The target is 4-oxalocrotonate tautomerase from Pseudomonadota.

Target sequence: MPGITLKISGEPNLDLIHSIVPKLTTLTCELLEKRPDQTLVMVQFLPHAQWFIDSRSLAQQGLNSFRLEVTITDETNTKAQKARFLREAFELLATEIGNVHAHSNIHVIDCRASAYGYGGLSQEYKLHHPYSPDSPRPA

Starting minibinder sequence: HLSFPEQLEAILRRAEYDFRGGVAALDRLIASVEDDPAQHRNAKRAKVRRADLLDDHDERRRRRRRGEP

Folding the sequences together gives this model.
């Protein structure tokens, strides 16, 4: 299950969120071989005056920026898959946001299967119990 | 008896000093589990680690040909 946190510089912008989230979900799932129905995305905005690169605010520089963090299960994606994701996710976000600082960054965070999960169960448990009879059905 | 993760790590350590032998052992480990649905995760782990092992080896060879440390 990928957990995605995206921070974008500036004022909250629902139109931008609605444009980015489906594209980011699709890109993540295609490049990292994940399922859309198991992909969580949260989007936050931080004012330009509070965002610094080279000790200068984005307000001083007249630029936008972003920080993307994607948490995935360790040992499910190769270095080559991650490298391609870093390139293509940067291009997607740079296009959608516009005028981005080149130091805008993306982190792919490998997490041990025993150390995270969803629905109260670890990813390690779900690996060994693919058909749990006690799993709630979505409404 | 070594668990699958222990076998995988032992093979990867072998590849540090015996690359060809390590890769051959890794291919045998993958073959032992890849057709077993109950071992799907183990097969995936081993294949991902194999791809990275080969990539790291190719990069070291390119650096040595260029005279880089």
């Amino acid at each position: 299950m990928p957990g995605i946190t995206l921070k974008i510089s500036g004022e909250p912008n629902l139109d931008l969120i609605h444009s980015i989230v489906p594209k980011l979900t699709t890109l993540t799932c295609e490049l990292l071989e994940k399922r859309p129905d198991q992909t969580l995305v949260m989007v936050q905005f931080l004012p330009h005056a509070q965002w610094f690169i080279d000790s200068r605010s984005l307000a001083q520089q007249g630029l936008n920026s972003f920080r993307l963090e994607v948490t995935i299960t360790d040992e499910t994606n190769t270095k080559a898959q991650k490298a391609r994701f870093l390139r293509e996710a940067f291009e997607l976000l740079a296009t959608e946001i516009g005028n981005v600082h080149a130091h805008s960054n993306i982190h792919v965070i490998d997490c041990r299967a025993s150390a995270y999960g969803y629905g109260g169960l670890s990813q390690e448990y779900k690996l060994h119990h693919p058909y749990s009879p006690d799993s709630p059905r979505p409404a | 008896h070594l668990s699958f993760p222990e076998q995988l790590e032992a093979i990867l350590r072998r590849a540090e000093y015996d690359f060809r032998g390590g890769v051959a052992a890794l291919d045998r480990l993958i073959a032992s589990v890849e057709d077993d649905p109950a071992q799907h995760r183990n097969a995936k782990r081993a294949k991902v680690r194999r791809a990275d092992l080969l990539d790291d080896h190719d990069e070291r060879r390119r650096r040595r040909r260029r005279g880089e440390p």

All structures and binding outcomes here are predictions from modeled interfaces, not measurements.

The first candidate combines K44L, V48Q and D52Y in the binder's third helix and ranks worse than the starting design, our baseline. In that design, K44 forms a salt bridge with target E33, V48 rests against the target loop at E75, T76 and T78, and D52 hydrogen-bonds to the backbone of target K79. The mutant cannot be placed reliably, so its contacts are unknown.

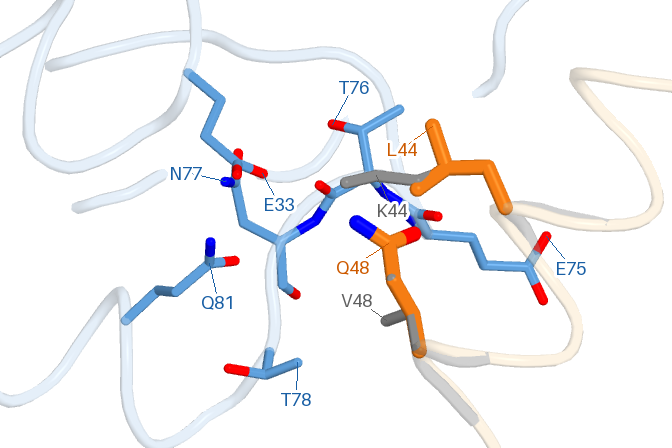
V48Q and K44L are overlaid on the earlier pose near target E33, E75, T76 and T78, with old side chains gray, new ones orange and target residues blue. Each close-up shows one of several predicted models, with close polar atoms joined by dashes; the text goes by what most predictions agree on, which may be fewer bonds.

With V48F, R49E and D52R, the binder ranks far worse. Binder R49 normally pairs with target E75. The charge reversals would put an acid beside that glutamate and a base beside target K79, so repulsion is plausible, though there is no dependable pose to confirm it.

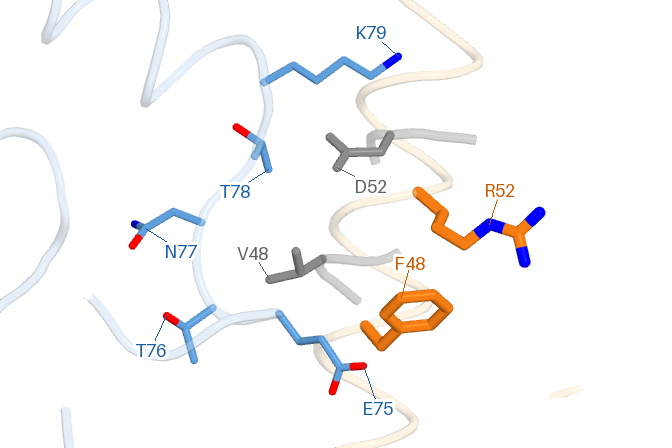
V48F and D52R are shown with target residues E75 through K79.

R41M, A51R and D56Y together rank worse. In the baseline, R41 hydrogen-bonds to the backbone of target D74 and leans on target L127, A51 meets target T78, and D56 pairs with target K79. Methionine cannot supply that hydrogen bond, nor tyrosine that charge, but the new placement is uncertain and no single mutation can be blamed.

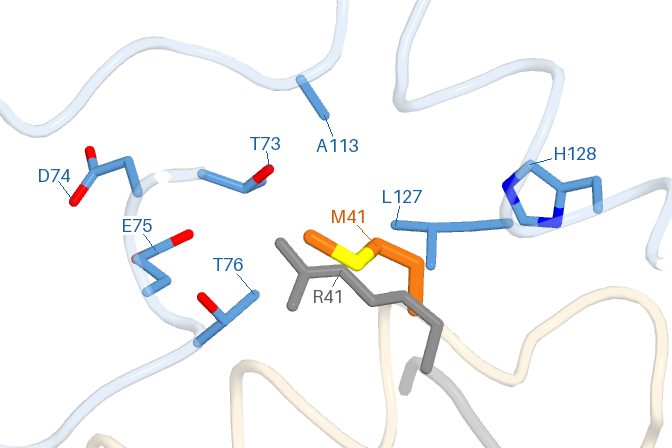
R41M appears among target residues including D74, A113, L127 and H128.

R45F, on its own, ranks far worse. Binder R45 lies against target E75 and forms a salt bridge with it. Phenylalanine yields no trustworthy pose, suggesting that a nonpolar ring is a poor partner for this acidic loop.

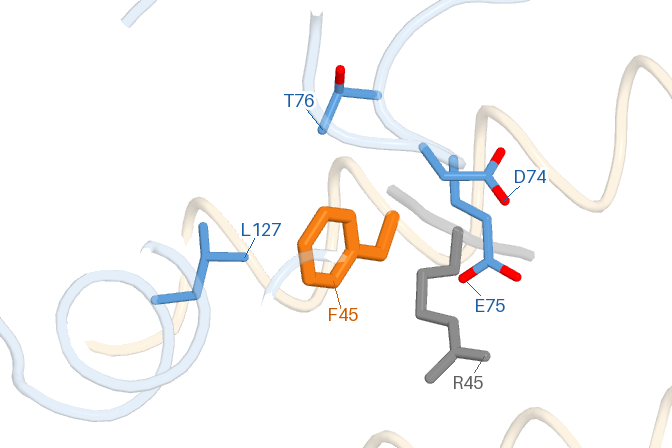
R45F is drawn beside target D74, E75, T76 and L127.

A candidate carrying R41M, V48I and D52N ranks worse. It removes the arginine that bonds to target D74, enlarges the valine against the target loop and neutralizes the aspartate near target K79. The last two changes look mild, but their effects cannot be separated, and the binding mode is unresolved.

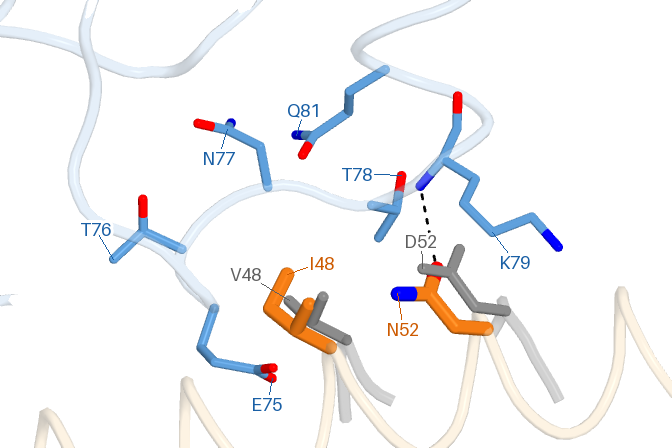
V48I and D52N are shown near target E75, T76, T78 and K79.

Tried alone, V48Q ranks far worse. Valine's compact, nonpolar side chain fits against target E75, T76 and T78, where a longer, polar glutamine probably fits poorly; no clear pose emerges. The first candidate includes this mutation yet falls less, a warning that effects need not add up.

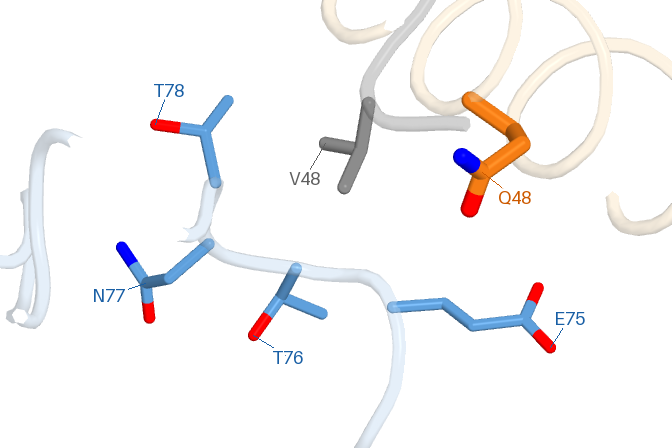
V48Q is shown with target E75, T76, N77 and T78.

The combination of K44M, R45M and D56E ranks far worse. The baseline's salt bridges from K44 to target E33 and from R45 to target E75 need a charge that methionine lacks. That loss seems a likelier cause than lengthening the acid at binder position 56, although the modeled complex is too uncertain to tell.

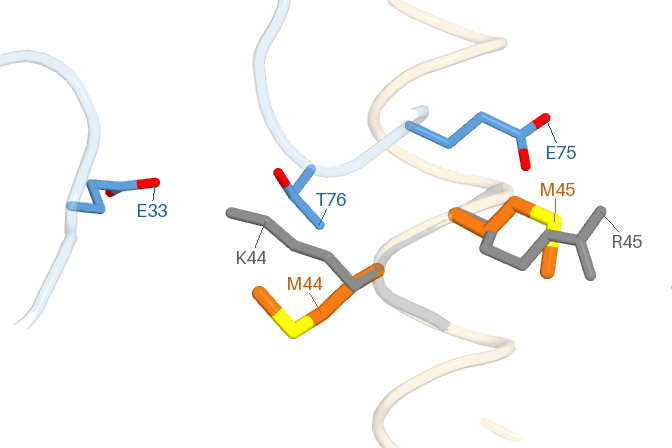
K44M and R45M are superimposed on the earlier pose beside target E33, E75 and T76.

R41K, D52L and D56P give a candidate that ranks far worse. Lysine keeps the charge near target D74 but shortens the reach, while the other mutations remove both acids contacting target K79. Proline can also disturb a helix. Without a credible pose, each remains a possible cause.

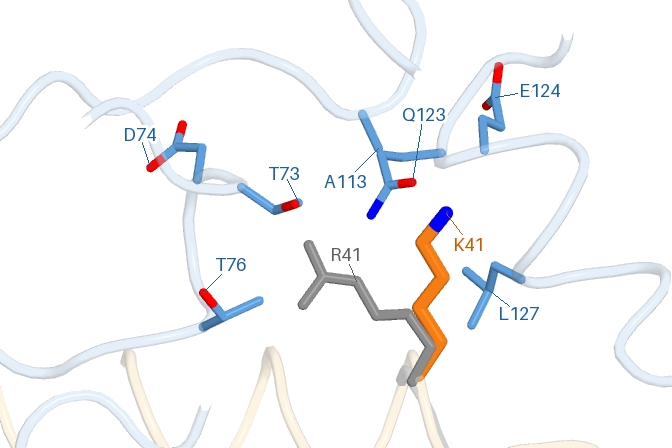
R41K is laid onto the earlier pose near target D74, A113 and L127.

The single mutation D55K ranks far worse. Binder D55, also in the third helix, only grazes target K79, so lost contact hardly explains the drop. The mutant's position is unsettled, but a new positive charge near that lysine may be unfavorable.

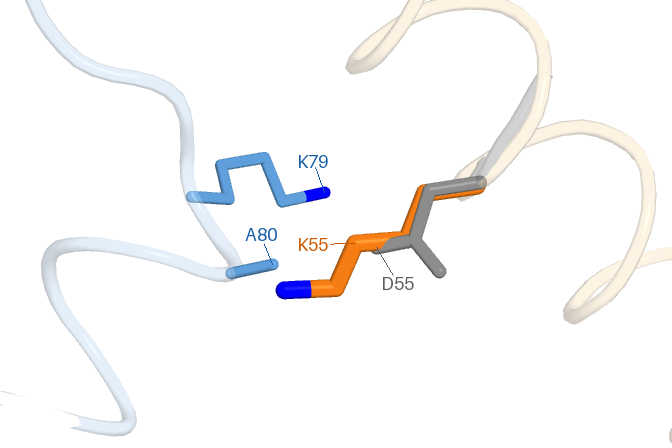
D55K is overlaid on the earlier pose with target K79 and A80.

R49Q ranks worse than the baseline. Like R45 a helical turn away, binder R49 lies along target E75 and pairs with its charge. Glutamine can hydrogen-bond but gives no reliable placement, which suggests that polarity alone is not enough.

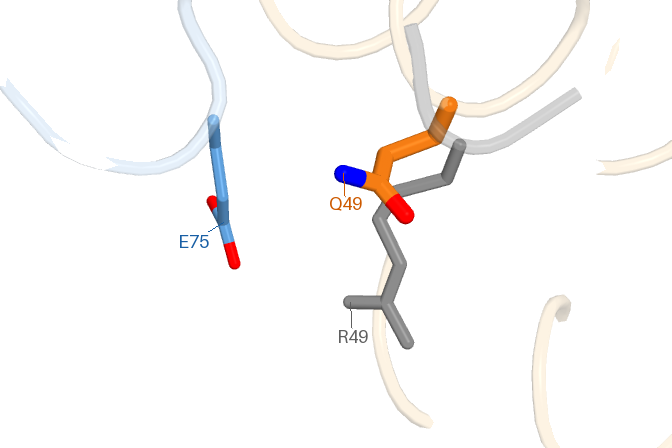
R49Q is drawn with target E75.

Together, A51T, D52L and D56N rank far worse. They add a branched side chain against target T78 and strip negative charge from around target K79. Crowding or weaker attraction could be responsible, but the new contacts cannot be established.

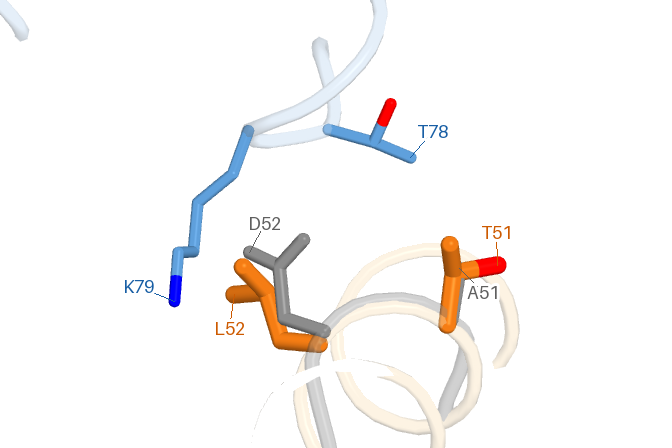
D52L and A51T are placed on the earlier pose beside target T78 and K79.

The single mutation R41Y ranks better. Arginine's hydrogen bond to target D74 disappears, while tyrosine keeps the contact with target L127 and adds target A113 and H128. A broad aromatic ring seems to cover this partly nonpolar patch better than a flexible, charged chain. This candidate becomes the baseline.

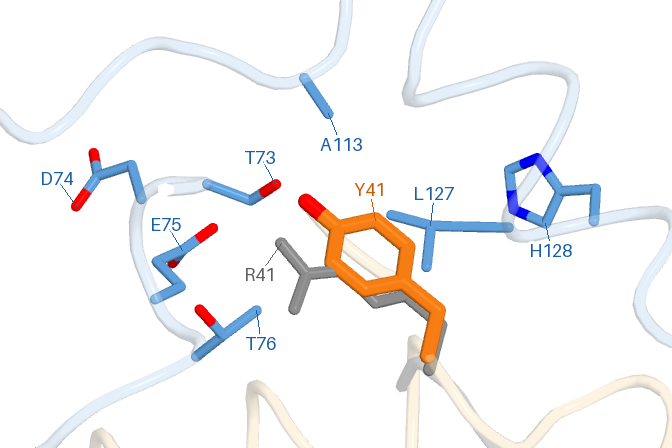
R41Y appears with target residues including D74, A113, L127 and H128.

Adding P37A, R49K and D52E makes the design rank far worse. Binder K49 scarcely reaches target E75, losing arginine's salt bridge, whereas E52 preserves the contacts with target T78 and K79. Position 37, in a binder loop, only brushes the target before and after. Elsewhere, binder H40 meets target R137, Y41 hydrogen-bonds to the backbone of target D74, and binder E9 no longer sits near the like charge of target E75. The lost salt bridge may outweigh these apparent gains, though R49K is not tested alone.

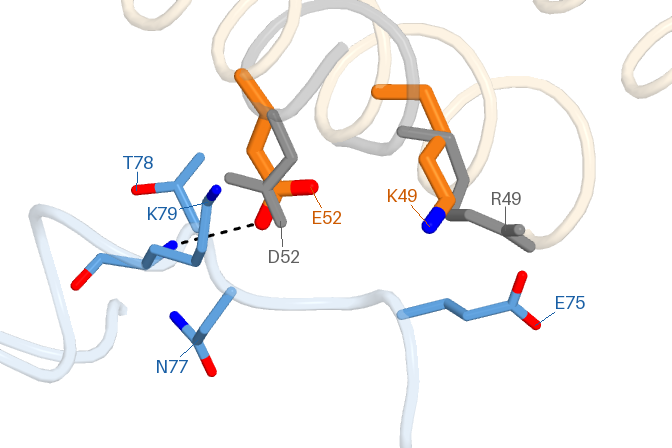
D52E and R49K are shown beside target E75, N77, T78 and K79.

Y41M ranks far worse than the tyrosine baseline. Methionine touches target T76 and L127 but gives up target A113 and H128. Being hydrophobic is apparently insufficient here, and the ring's size and shape probably matter.

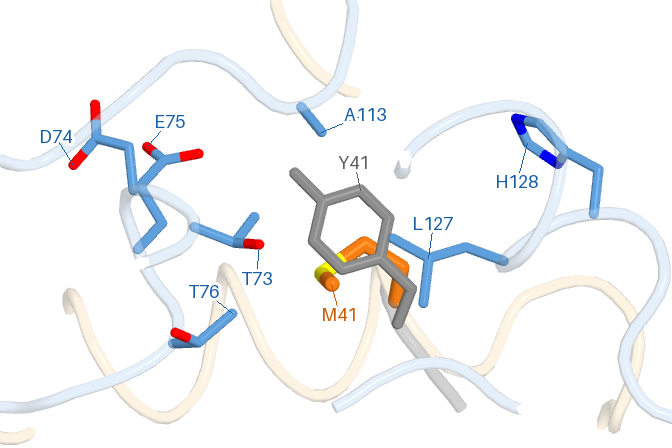
Y41M is drawn among target residues including T76, A113, L127 and H128.

With R45N, R49K and D52Y, the candidate ranks far worse. Both arginines that pair with target E75 are replaced, and a bulky ring takes the place of the aspartate against target T78 and K79. No convincing pose results, suggesting that binder Y41 cannot make up for these changes.

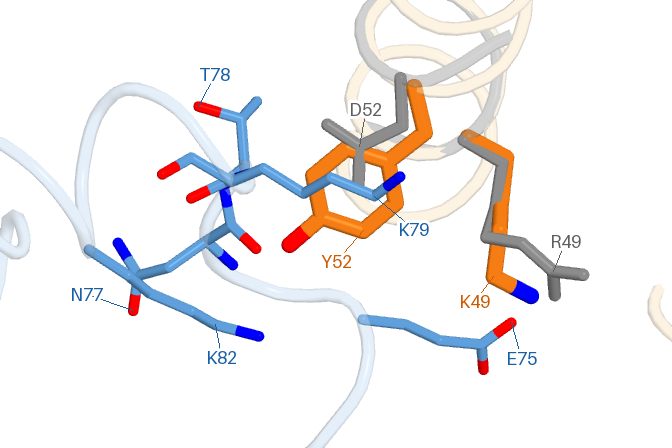
D52Y and R49K are overlaid on the earlier pose near target E75, T78 and K79.

R45L, V48T and D52Q rank far worse as a group. Leucine cannot form the salt bridge to target E75, threonine puts a hydroxyl where valine nestles against target E75 through T78, and glutamine removes the charge near target K79. Any of these could contribute, and the bound arrangement is unclear.

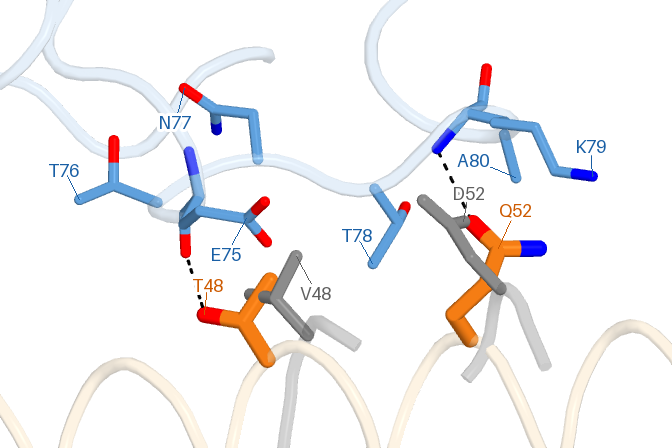
V48T and D52Q are shown along target residues E75 through A80.

D56P by itself ranks about the same. Proline makes no lasting target contact, so the salt bridge from position 56 to target K79 is lost, but binder D58 forms one instead. That exchange may explain the tolerance, and it hints that proline was not the main problem when combined with R41K and D52L. The baseline keeps D56.

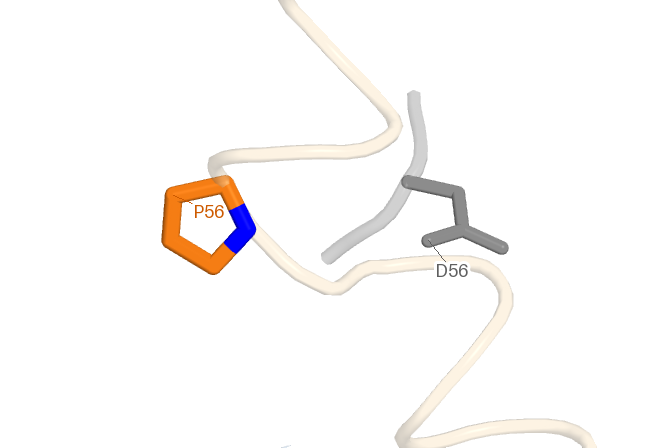
D56P is shown with the old binder laid onto the new pose.

A candidate with H40A, R61V and R62A ranks better and is carried forward. None of these third-helix positions holds a steady target contact beforehand, and afterward only A40 lightly touches target P138. The contacts do not explain the gain, and no one mutation can take the credit.

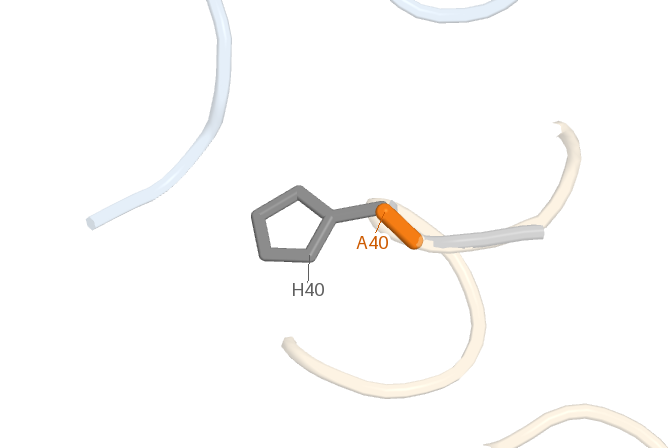
H40A is shown in close-up.

The best design overall carries H40A, R41Y, R61V and R62A. It ranks far better than the start, and its interface is predicted with confidence.

Final sequence: HLSFPEQLEAILRRAEYDFRGGVAALDRLIASVEDDPAQAYNAKRAKVRRADLLDDHDERVARRRRGEP

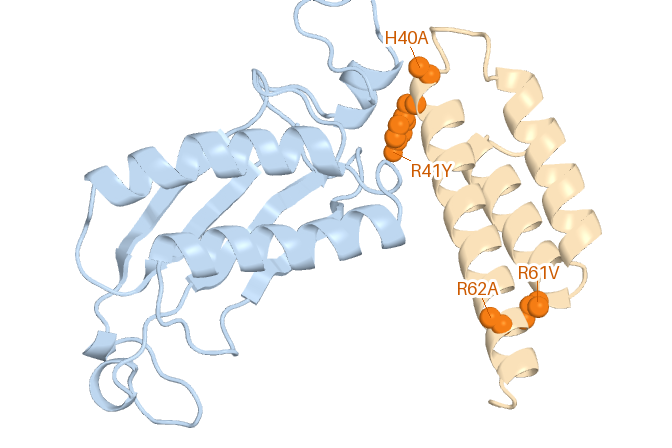
The whole final complex shows the target in pale blue and the binder in pale orange, with side chains that differ from the start as orange spheres.

For this target, the predictions favor a binder whose third helix combines close packing with matched charges. Position 41 does best with tyrosine, whose ring lies against target T73, A113, L127 and H128 in the final model. Positions 45 and 49 favor arginines paired with target E75, and position 48 favors a compact, nonpolar valine against the target loop from E75 to T78. Binder K44 pairs with target E33, and D52 meets target T78 and the backbone of K79; both look worth keeping, although they are only changed alongside other residues. Acidic side chains near target K79 also appear useful, with either binder D56 or D58 able to supply the salt bridge.

The predictions argue against methionine at binder position 41, glutamine at 48, uncharged replacements at 45 or 49, and lysine at 55. Positions 40, 61 and 62, which have little or no contact with the target, accept small nonpolar side chains as a group.